# Designing a minibinder for a bacterial DUF302 protein

The target is a bacterial DUF302 domain-containing protein.

Target sequence: MTLGAYGQPRYGITKTLDGVSMDQAVAAVTQALAAEGFGILSEIDVQSTLKQKIDVSIGGYRILGACSPALAHQALSAEPGIGLLMPCNVVVAEEPEGIVVSIVDPVALFEPLRRDDLREFAEQVRGQLTRAMDTL

Starting binder: GSKSFKSKDDFARWYGRNLVRFLERFREEVETNPDLEELLNMFGNFEETLAAFRKDYAEIDEPSEELVALKERAEALIADIRRRLAEKAAS

A model of the two together, with the target as the first chain:
């Protein structure tokens, strides 16, 4: 059983890599993010979790939590509740055409906060994430 | 856009080219950025990406000439950056 097509979510920046394993795709995005000061703090293996917990089989699907500590401190200092919207989630997922790599668009994510300072911050972060994704 | 790789060596060369480029830029930043804590965080992230490169490299029986050169260059860059960071921490 497979999920429907991942698509091009409007709240994300998405690329596809062909001819790589899931682990290679994770390494590729991890490297790109490292160049922008982001490290990976967390990982959720959705494929294994669904199989283990409810006996459902899907293709590979991993969610990584990317964090730049300096940016995190800046955001938390401005809005302590912003932790509900962090870290930056990265999805790495198997599809027939290859491996999808998709990262959240922080401008879309922070829009409901209605704060100009956080919108400007999110635009800066989106610039860094776009640069990272452009290397893929 | 999408990217396609034809072999383990093909992916490893692409990964290594990016790693070298990123490390060269980071080395320049070490010289000008006064924020040692930020630099040490970035260095740690790069050490993890170098570890991934070493693993991929070790799995290739007959690496291409370019891949060998990229491996040597990446190792040299990391060593140089570590030395420069140590000097900065001591000053």
């Amino acid at each position: 059983m497979t999920l429907g097509a991942y698509g091009q979510p409007r709240y994300g920046i998405t690329k596809t890599l062909d001819g790589v394993s899931m682990d290679q795709a994770v390494a590729a995005v991890t490297q790109a993010l490292a160049a922008e000061g982001f490290g990976i703090l967390s990982e959720i293996d959705v494929q294994s979790t669904l199989k283990q917990k409810i006996d459902v089989s899907i293709g590979g699907y991993r969610i990584l939590g990317a964090c730049s500590p300096a940016l995190a401190h800046q955001a938390l200092s401005a809005e302590p509740g912003i932790g509900l919207l962090m870290p930056c989630n990265v999805v790495v997922a198997e599809e027939p055409e290859g491996i999808v790599v998709s990262i959240v668009d922080p401008v879309a994510l922070f829009e409901p906060l209605r704060r100009d300072d956080l919108r400007e911050f999110a635009e800066q972060v989106r610039g860094q994430l776009t640069r990272a994704m452009d290397t893929l | 856009g999408s990217k396609s790789f034809k072999s383990k060596d093909d992916f490893a060369r692409w990964y290594g080219r990016n790693l070298v480029r990123f490390l060269e830029r980071f080395r320049e930043e070490v010289e000008t950025n006064p924020d040692l804590e930020e630099l040490l965080n970035m260095f740690g992230n790069f050490e993890e990406t170098l570890a991934a490169f070493r693993k991929d490299y070790a799995e290739i029986d007959e690496p291409s000439e370019e891949l060998v050169a990229l491996k040597e260059r990446a190792e040299a860059l990391i060593a140089d950056i570590r030395r420069r960071l140590a000097e900065k921490a001591a000053s």

All structures and outcomes here are computed, so any statement about binding describes a predicted interface that no experiment has tested.

## Mutant 1

What happens on mutating binder phenylalanine 11 to tryptophan, asparagine 41 to glutamate and phenylalanine 46 to alanine?

Result: Computed binding falls far below that of the parent, the best design so far. Binder positions 11 and 41 keep their partners, but Ala46, in the second helix, no longer reaches target Ala34 and Ala35. Losing this nonpolar cover is a plausible cause, though the binder's strand also loses backbone hydrogen bonds to the target.

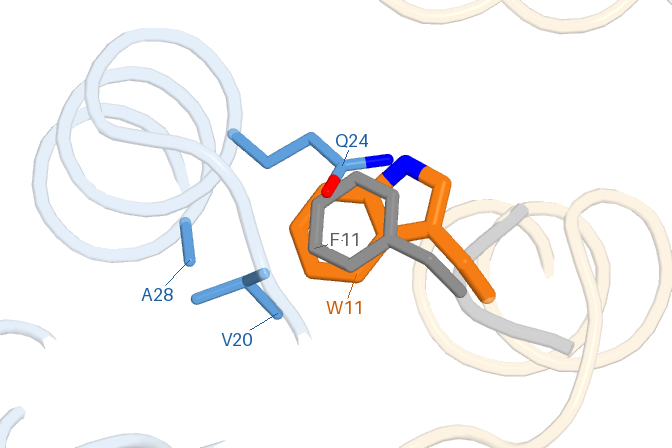
Phenylalanine 11 (old, gray) to tryptophan (new, orange), with target Val20, Gln24 and Ala28 in blue. Throughout, dashed lines are the polar contacts of just the one model drawn; the text goes by what most predictions agree on, which may be fewer bonds.

## Mutant 2

How does the binder fare with tyrosine 15 to glutamine and arginine 21 to threonine, both in its first helix?

Result: It underperforms in silico. Gln15 keeps the backbone hydrogen bond to target Gln31 but packs only against Ala28, whereas the ring also covers target Ala27 and Gln31. Thr21 loses a glancing contact with target Thr135. The reduced packing probably matters more.

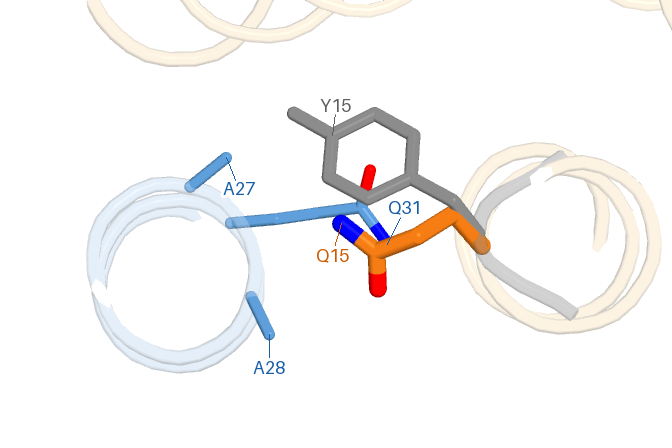
Tyrosine 15 to glutamine, with target Ala27, Ala28 and Gln31.

## Mutant 3

What follows from lysine 3 to arginine, phenylalanine 22 to tyrosine and phenylalanine 46 to tyrosine?

Result: The combination is predicted to be neutral, and the parent stays. In the binder's strand, Arg3 adds hydrogen bonds to the backbone of target Thr135 and Leu136. Tyr22 loses target Thr135, while Tyr46 still covers target Ala34 and Ala35, suggesting that either ring serves there.

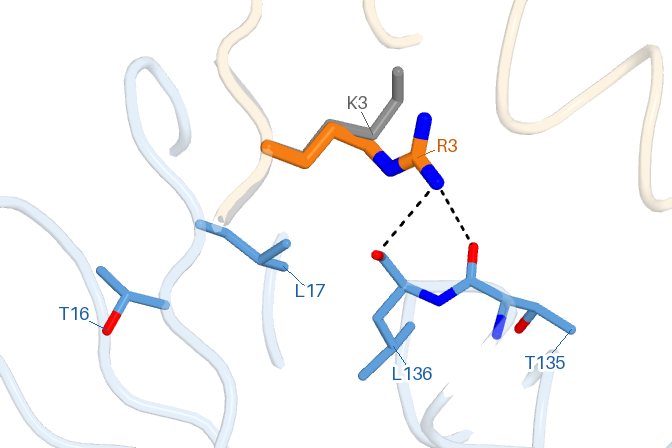
Lysine 3 to arginine, with target Thr16, Thr135 and Leu136.

## Mutant 4

What is the effect of phenylalanine 5 to lysine with asparagine 41 to lysine?

Result: The calculation disfavors it. Lys41 still touches target Pro69, but Lys5 gives up the packing on target Val20, and the binder's strand loses its backbone pairing with target Thr16 and Asp18. The nonpolar ring may hold that strand in place.

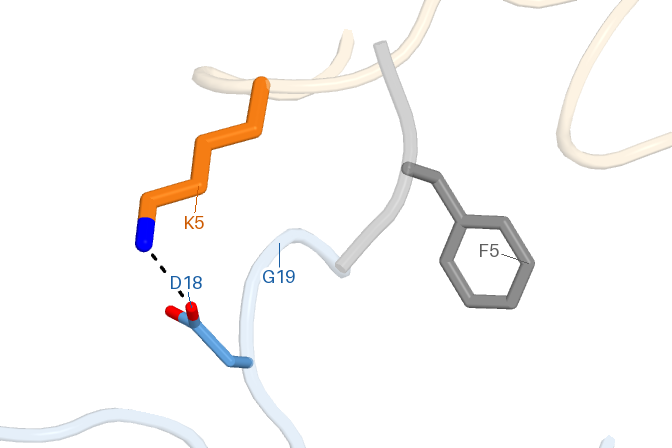
Phenylalanine 5 to lysine, with target Asp18 and Gly19, the old binder overlaid on the new pose.

## Mutant 5

What if phenylalanine 5 to lysine comes with threonine 49 to glutamine?

Result: This mutant is far less likely to bind, by the model. Lys5 has no lasting contact, the strand pairing breaks again and the binder shifts. In the second helix, Gln49 trades target Thr30 for Ala34. The repeated strand defect points to Lys5, with Gln49 perhaps adding to the cost.

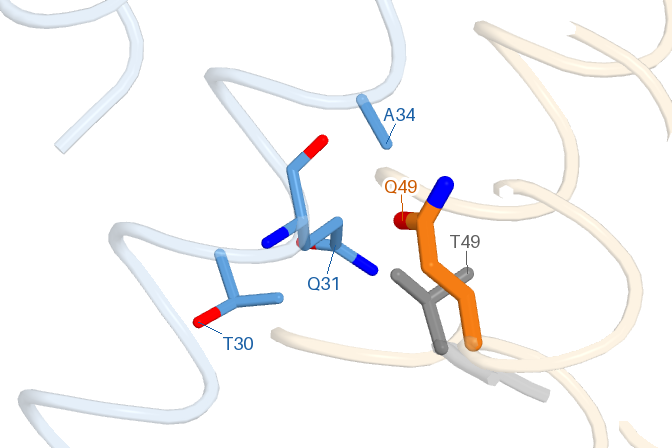
Threonine 49 to glutamine, with target Thr30, Gln31 and Ala34.

## Mutant 6

What comes of phenylalanine 22 to tryptophan and phenylalanine 46 to histidine?

Result: Computed binding goes down sharply. Trp22 keeps the same partners, but His46 only grazes target Ala34, and binder Lys3 loses its backbone bond to target Thr16. A smaller, more polar ring seems poorly suited to the target's alanine methyl groups.

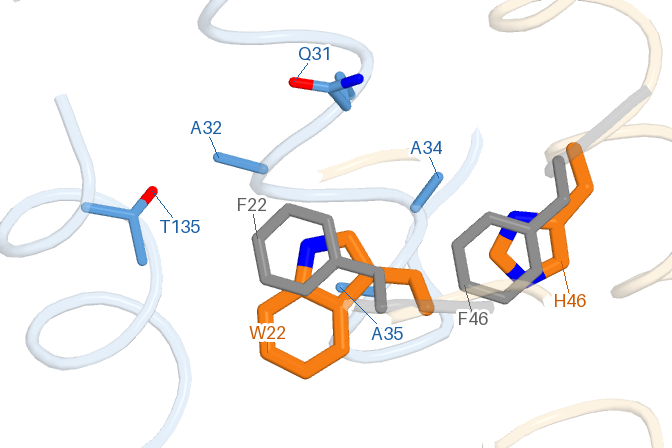
Phenylalanine 22 to tryptophan and phenylalanine 46 to histidine, with target Gln31, Ala34, Ala35 and Thr135.

## Mutant 7

How do lysine 3 to glutamine and tyrosine 15 to phenylalanine fare together?

Result: The mutant roughly matches the parent in silico and is not kept. Gln3 preserves the backbone pairing while its side chain moves from target Leu136 to Leu17. Phe15 makes the same contacts as tyrosine, so the hydroxyl appears dispensable.

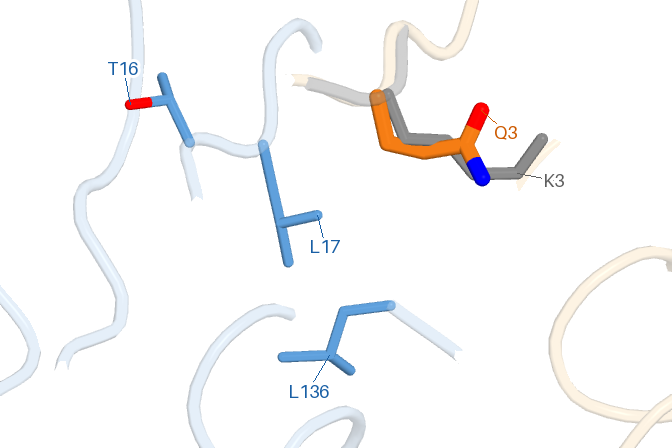
Lysine 3 to glutamine, with target Thr16, Leu17 and Leu136.

## Mutant 8

What happens on changing methionine 42, asparagine 45 and phenylalanine 46, all in the second helix, to isoleucine?

Result: The set is predicted to be strongly deleterious. Ile45 adds a contact with target Gly39, but neither Ile42 nor Ile46 holds on to the target, and binder Asn41 leaves target Pro69. A short, branched side chain at 46 probably lacks the ring's reach.

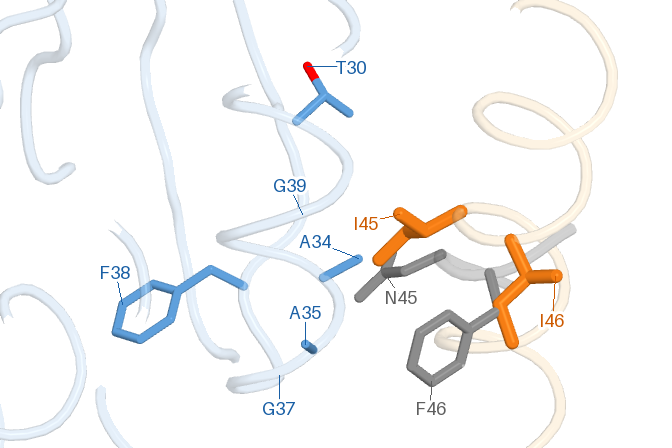
Asparagine 45 and phenylalanine 46 to isoleucine, with target Ala34, Ala35 and Gly39.

## Mutant 9

What is the effect of serine 2 to arginine with asparagine 41 to phenylalanine?

Result: Computed binding goes up, and this mutant becomes the parent. In the strand, Arg2 forms a salt bridge with target Asp18 and a hydrogen bond to the backbone of target Glu97. Phe41 covers target Gly39 as well as Pro69; glycine, lacking a side chain, lets a ring lie close. Either mutation could account for the gain.

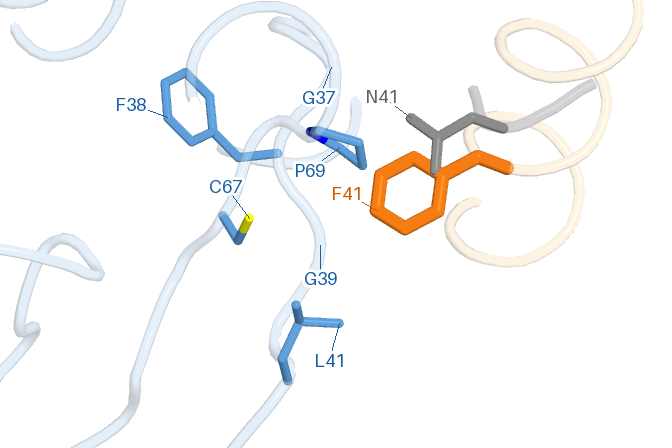
Asparagine 41 to phenylalanine, with target Gly39, Pro69 and their neighbors.

## Mutant 10

What follows from phenylalanine 11 to glutamine and phenylalanine 46 to serine?

Result: The mutant underperforms badly in silico, and the model cannot place it reliably. In the parent, Phe11 rests on target Val20 and Gln24, and Phe46 on target Ala34 and Ala35. Polar replacements presumably remove an anchor from each of these two binder helices.

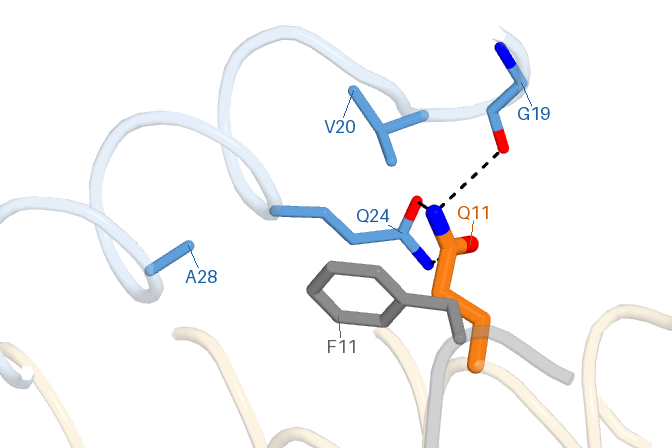
Phenylalanine 11 to glutamine, with target Val20, Gln24 and Ala28.

## Mutant 11

What comes of arginine 2 to methionine and glutamate 48 to leucine?

Result: Computed binding holds about level, so the parent stays. Met2 loses the salt bridge but lies against target Thr16, Asp18 and Glu97, and binder Ser4 gains a hydrogen bond to that aspartate. Reach may therefore matter more than charge at position 2. Leu48, in the second helix, gives up only a faint contact with target Thr30.

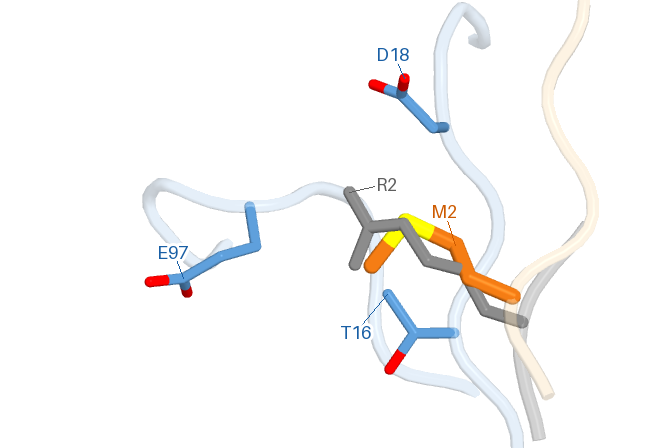
Arginine 2 to methionine, with target Thr16, Asp18 and Glu97.

## Mutant 12

What if lysine 3 to arginine comes with threonine 49 to valine?

Result: The pair is favored by the calculation and carried forward. Arg3 adds a hydrogen bond to the backbone of target Leu136. Val49, similar in shape to threonine but nonpolar, keeps the packing on target Thr30 and Gln31. Arg3 also appears in the neutral mutant 3, so it cannot simply take the credit.

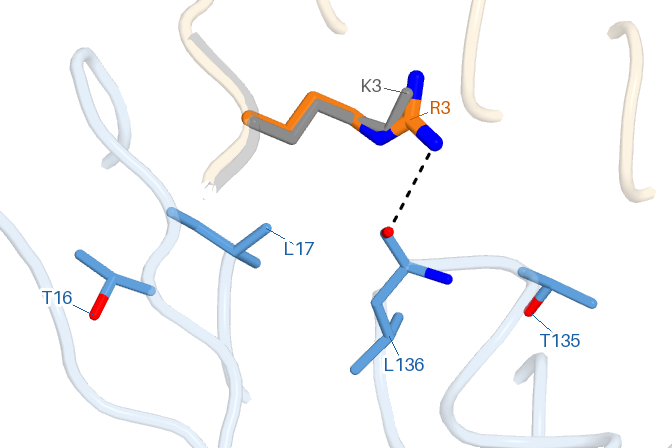
Lysine 3 to arginine, with target Thr16, Thr135 and Leu136.

## Mutant 13

How does the binder fare with phenylalanine 11 to asparagine, phenylalanine 41 to tyrosine and valine 49 to isoleucine?

Result: By the model, it is much less likely to bind. Asn11 hydrogen-bonds to target Gln24 but abandons Val20. Tyr41 adds hydrogen bonds to the backbone of target Gly39 and Cys67, and Ile49 keeps its partners. The binder shifts and its first two residues lose contacts. The new polar bonds apparently cannot make up for the missing ring at 11.

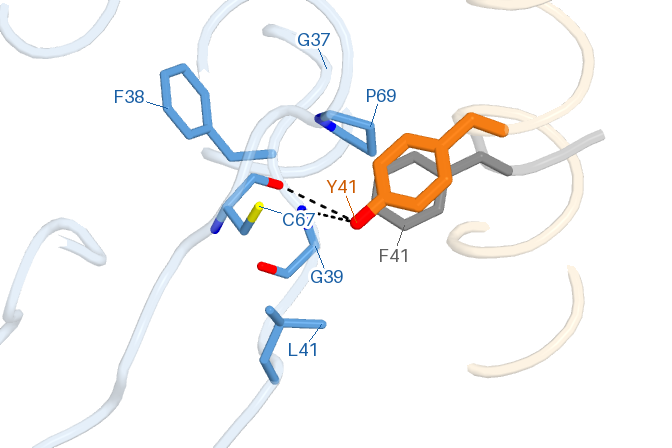
Phenylalanine 41 to tyrosine, with target Gly39, Cys67 and Pro69.

## Mutant 14

What happens with phenylalanine 11 to methionine and leucine 19 to isoleucine, both in the first helix?

Result: The calculation strongly disfavors the pair and yields no dependable binding arrangement. The parent's Leu19 only brushes target Gln31, which suggests that the larger loss is at 11, where flexible methionine may not replace a flat ring. An effect of Ile19 on the helix remains possible.

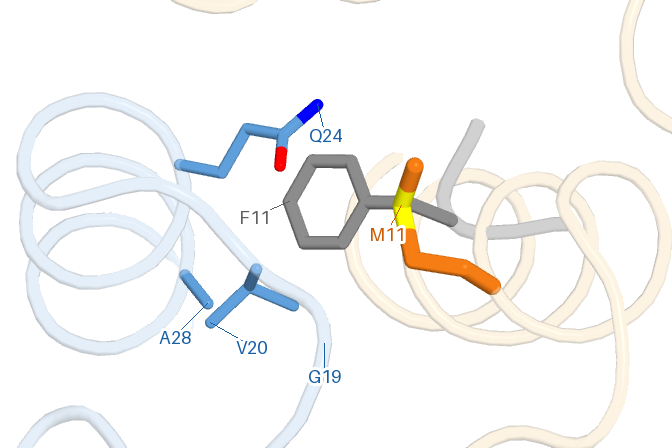
Phenylalanine 11 to methionine, with target Val20, Gln24 and Ala28.

## Mutant 15

What follows from arginine 2 to serine and arginine 3 to leucine?

Result: Computed binding goes down. Ser2 loses target Asp18 and Glu97. Leu3 packs against target Leu17 and Leu136 but lacks the hydrogen bonds to target Thr16 and Leu136. Together these losses probably loosen the start of the binder's strand.

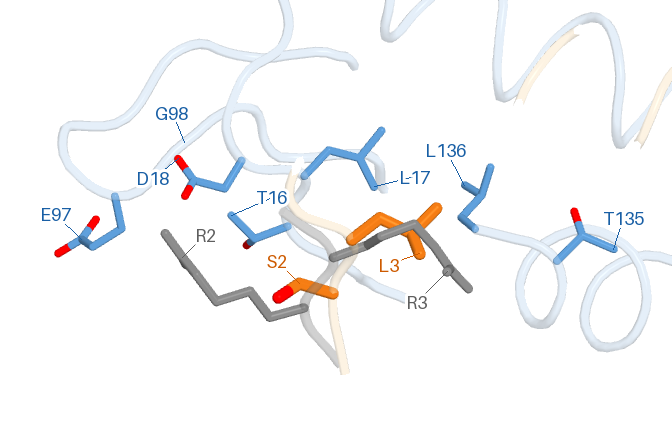
Arginine 2 to serine and arginine 3 to leucine, with target Thr16, Asp18, Glu97 and Leu136.

## Mutant 16

What is the effect of lysine 8 to asparagine, tyrosine 15 to phenylalanine and phenylalanine 22 to asparagine?

Result: These first-helix mutations are together predicted to be beneficial, and all are kept. Asn8 hydrogen-bonds to target Gln24, where lysine makes no lasting contact. Asn22 exchanges ring packing for a hydrogen bond to target Gln31, and Phe15 keeps tyrosine's contacts. Matching the target's glutamines with small amides may explain the gain, though no mutation is tested alone.

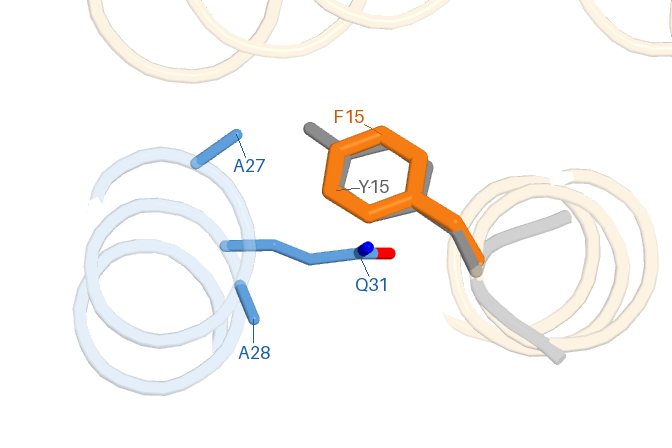
Tyrosine 15 to phenylalanine, with target Ala27, Ala28 and Gln31.

## The best design

Mutant 16 is the best overall and far outperforms the starting binder in silico. It carries the new residues Arg2, Arg3, Asn8, Phe15, Asn22, Phe41 and Val49.

Final binder: GRRSFKSNDDFARWFGRNLVRNLERFREEVETNPDLEELLFMFGNFEEVLAAFRKDYAEIDEPSEELVALKERAEALIADIRRRLAEKAAS

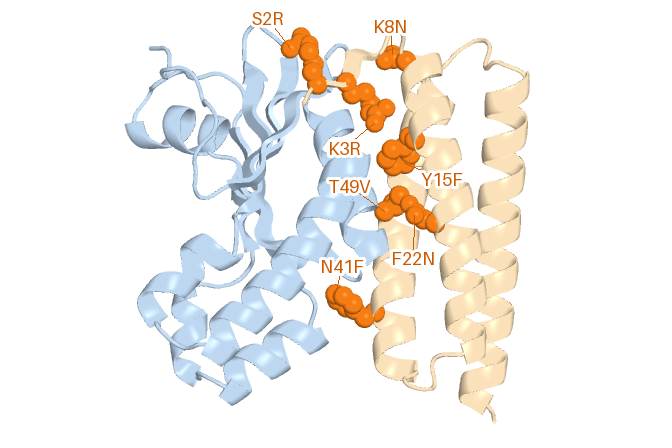
The final complex, with the target pale blue, the binder pale orange and side chains that differ from the start as orange spheres.

## What this target wants from a binder

The predictions favor aromatic rings over the target's small nonpolar residues: binder Phe5 and Phe11 on target Val20, phenylalanine or tyrosine at 15 on target Ala27 and Ala28, and either ring at 46 by target Ala34. They also favor a binder strand paired with target Thr16 and Asp18, with a long side chain at 2 and arginine at 3.

Around this core, the favored combinations put asparagines at 8 and 22 facing target Gln24 and Gln31, phenylalanine at 41 over target Gly39 and Pro69, and compact valine at 49.

The calculations argue against lysine at 5, glutamine at 15, replacing Phe11, and small, aliphatic or histidine side chains at 46. Because every mutant combines changes, each single-position preference remains an inference.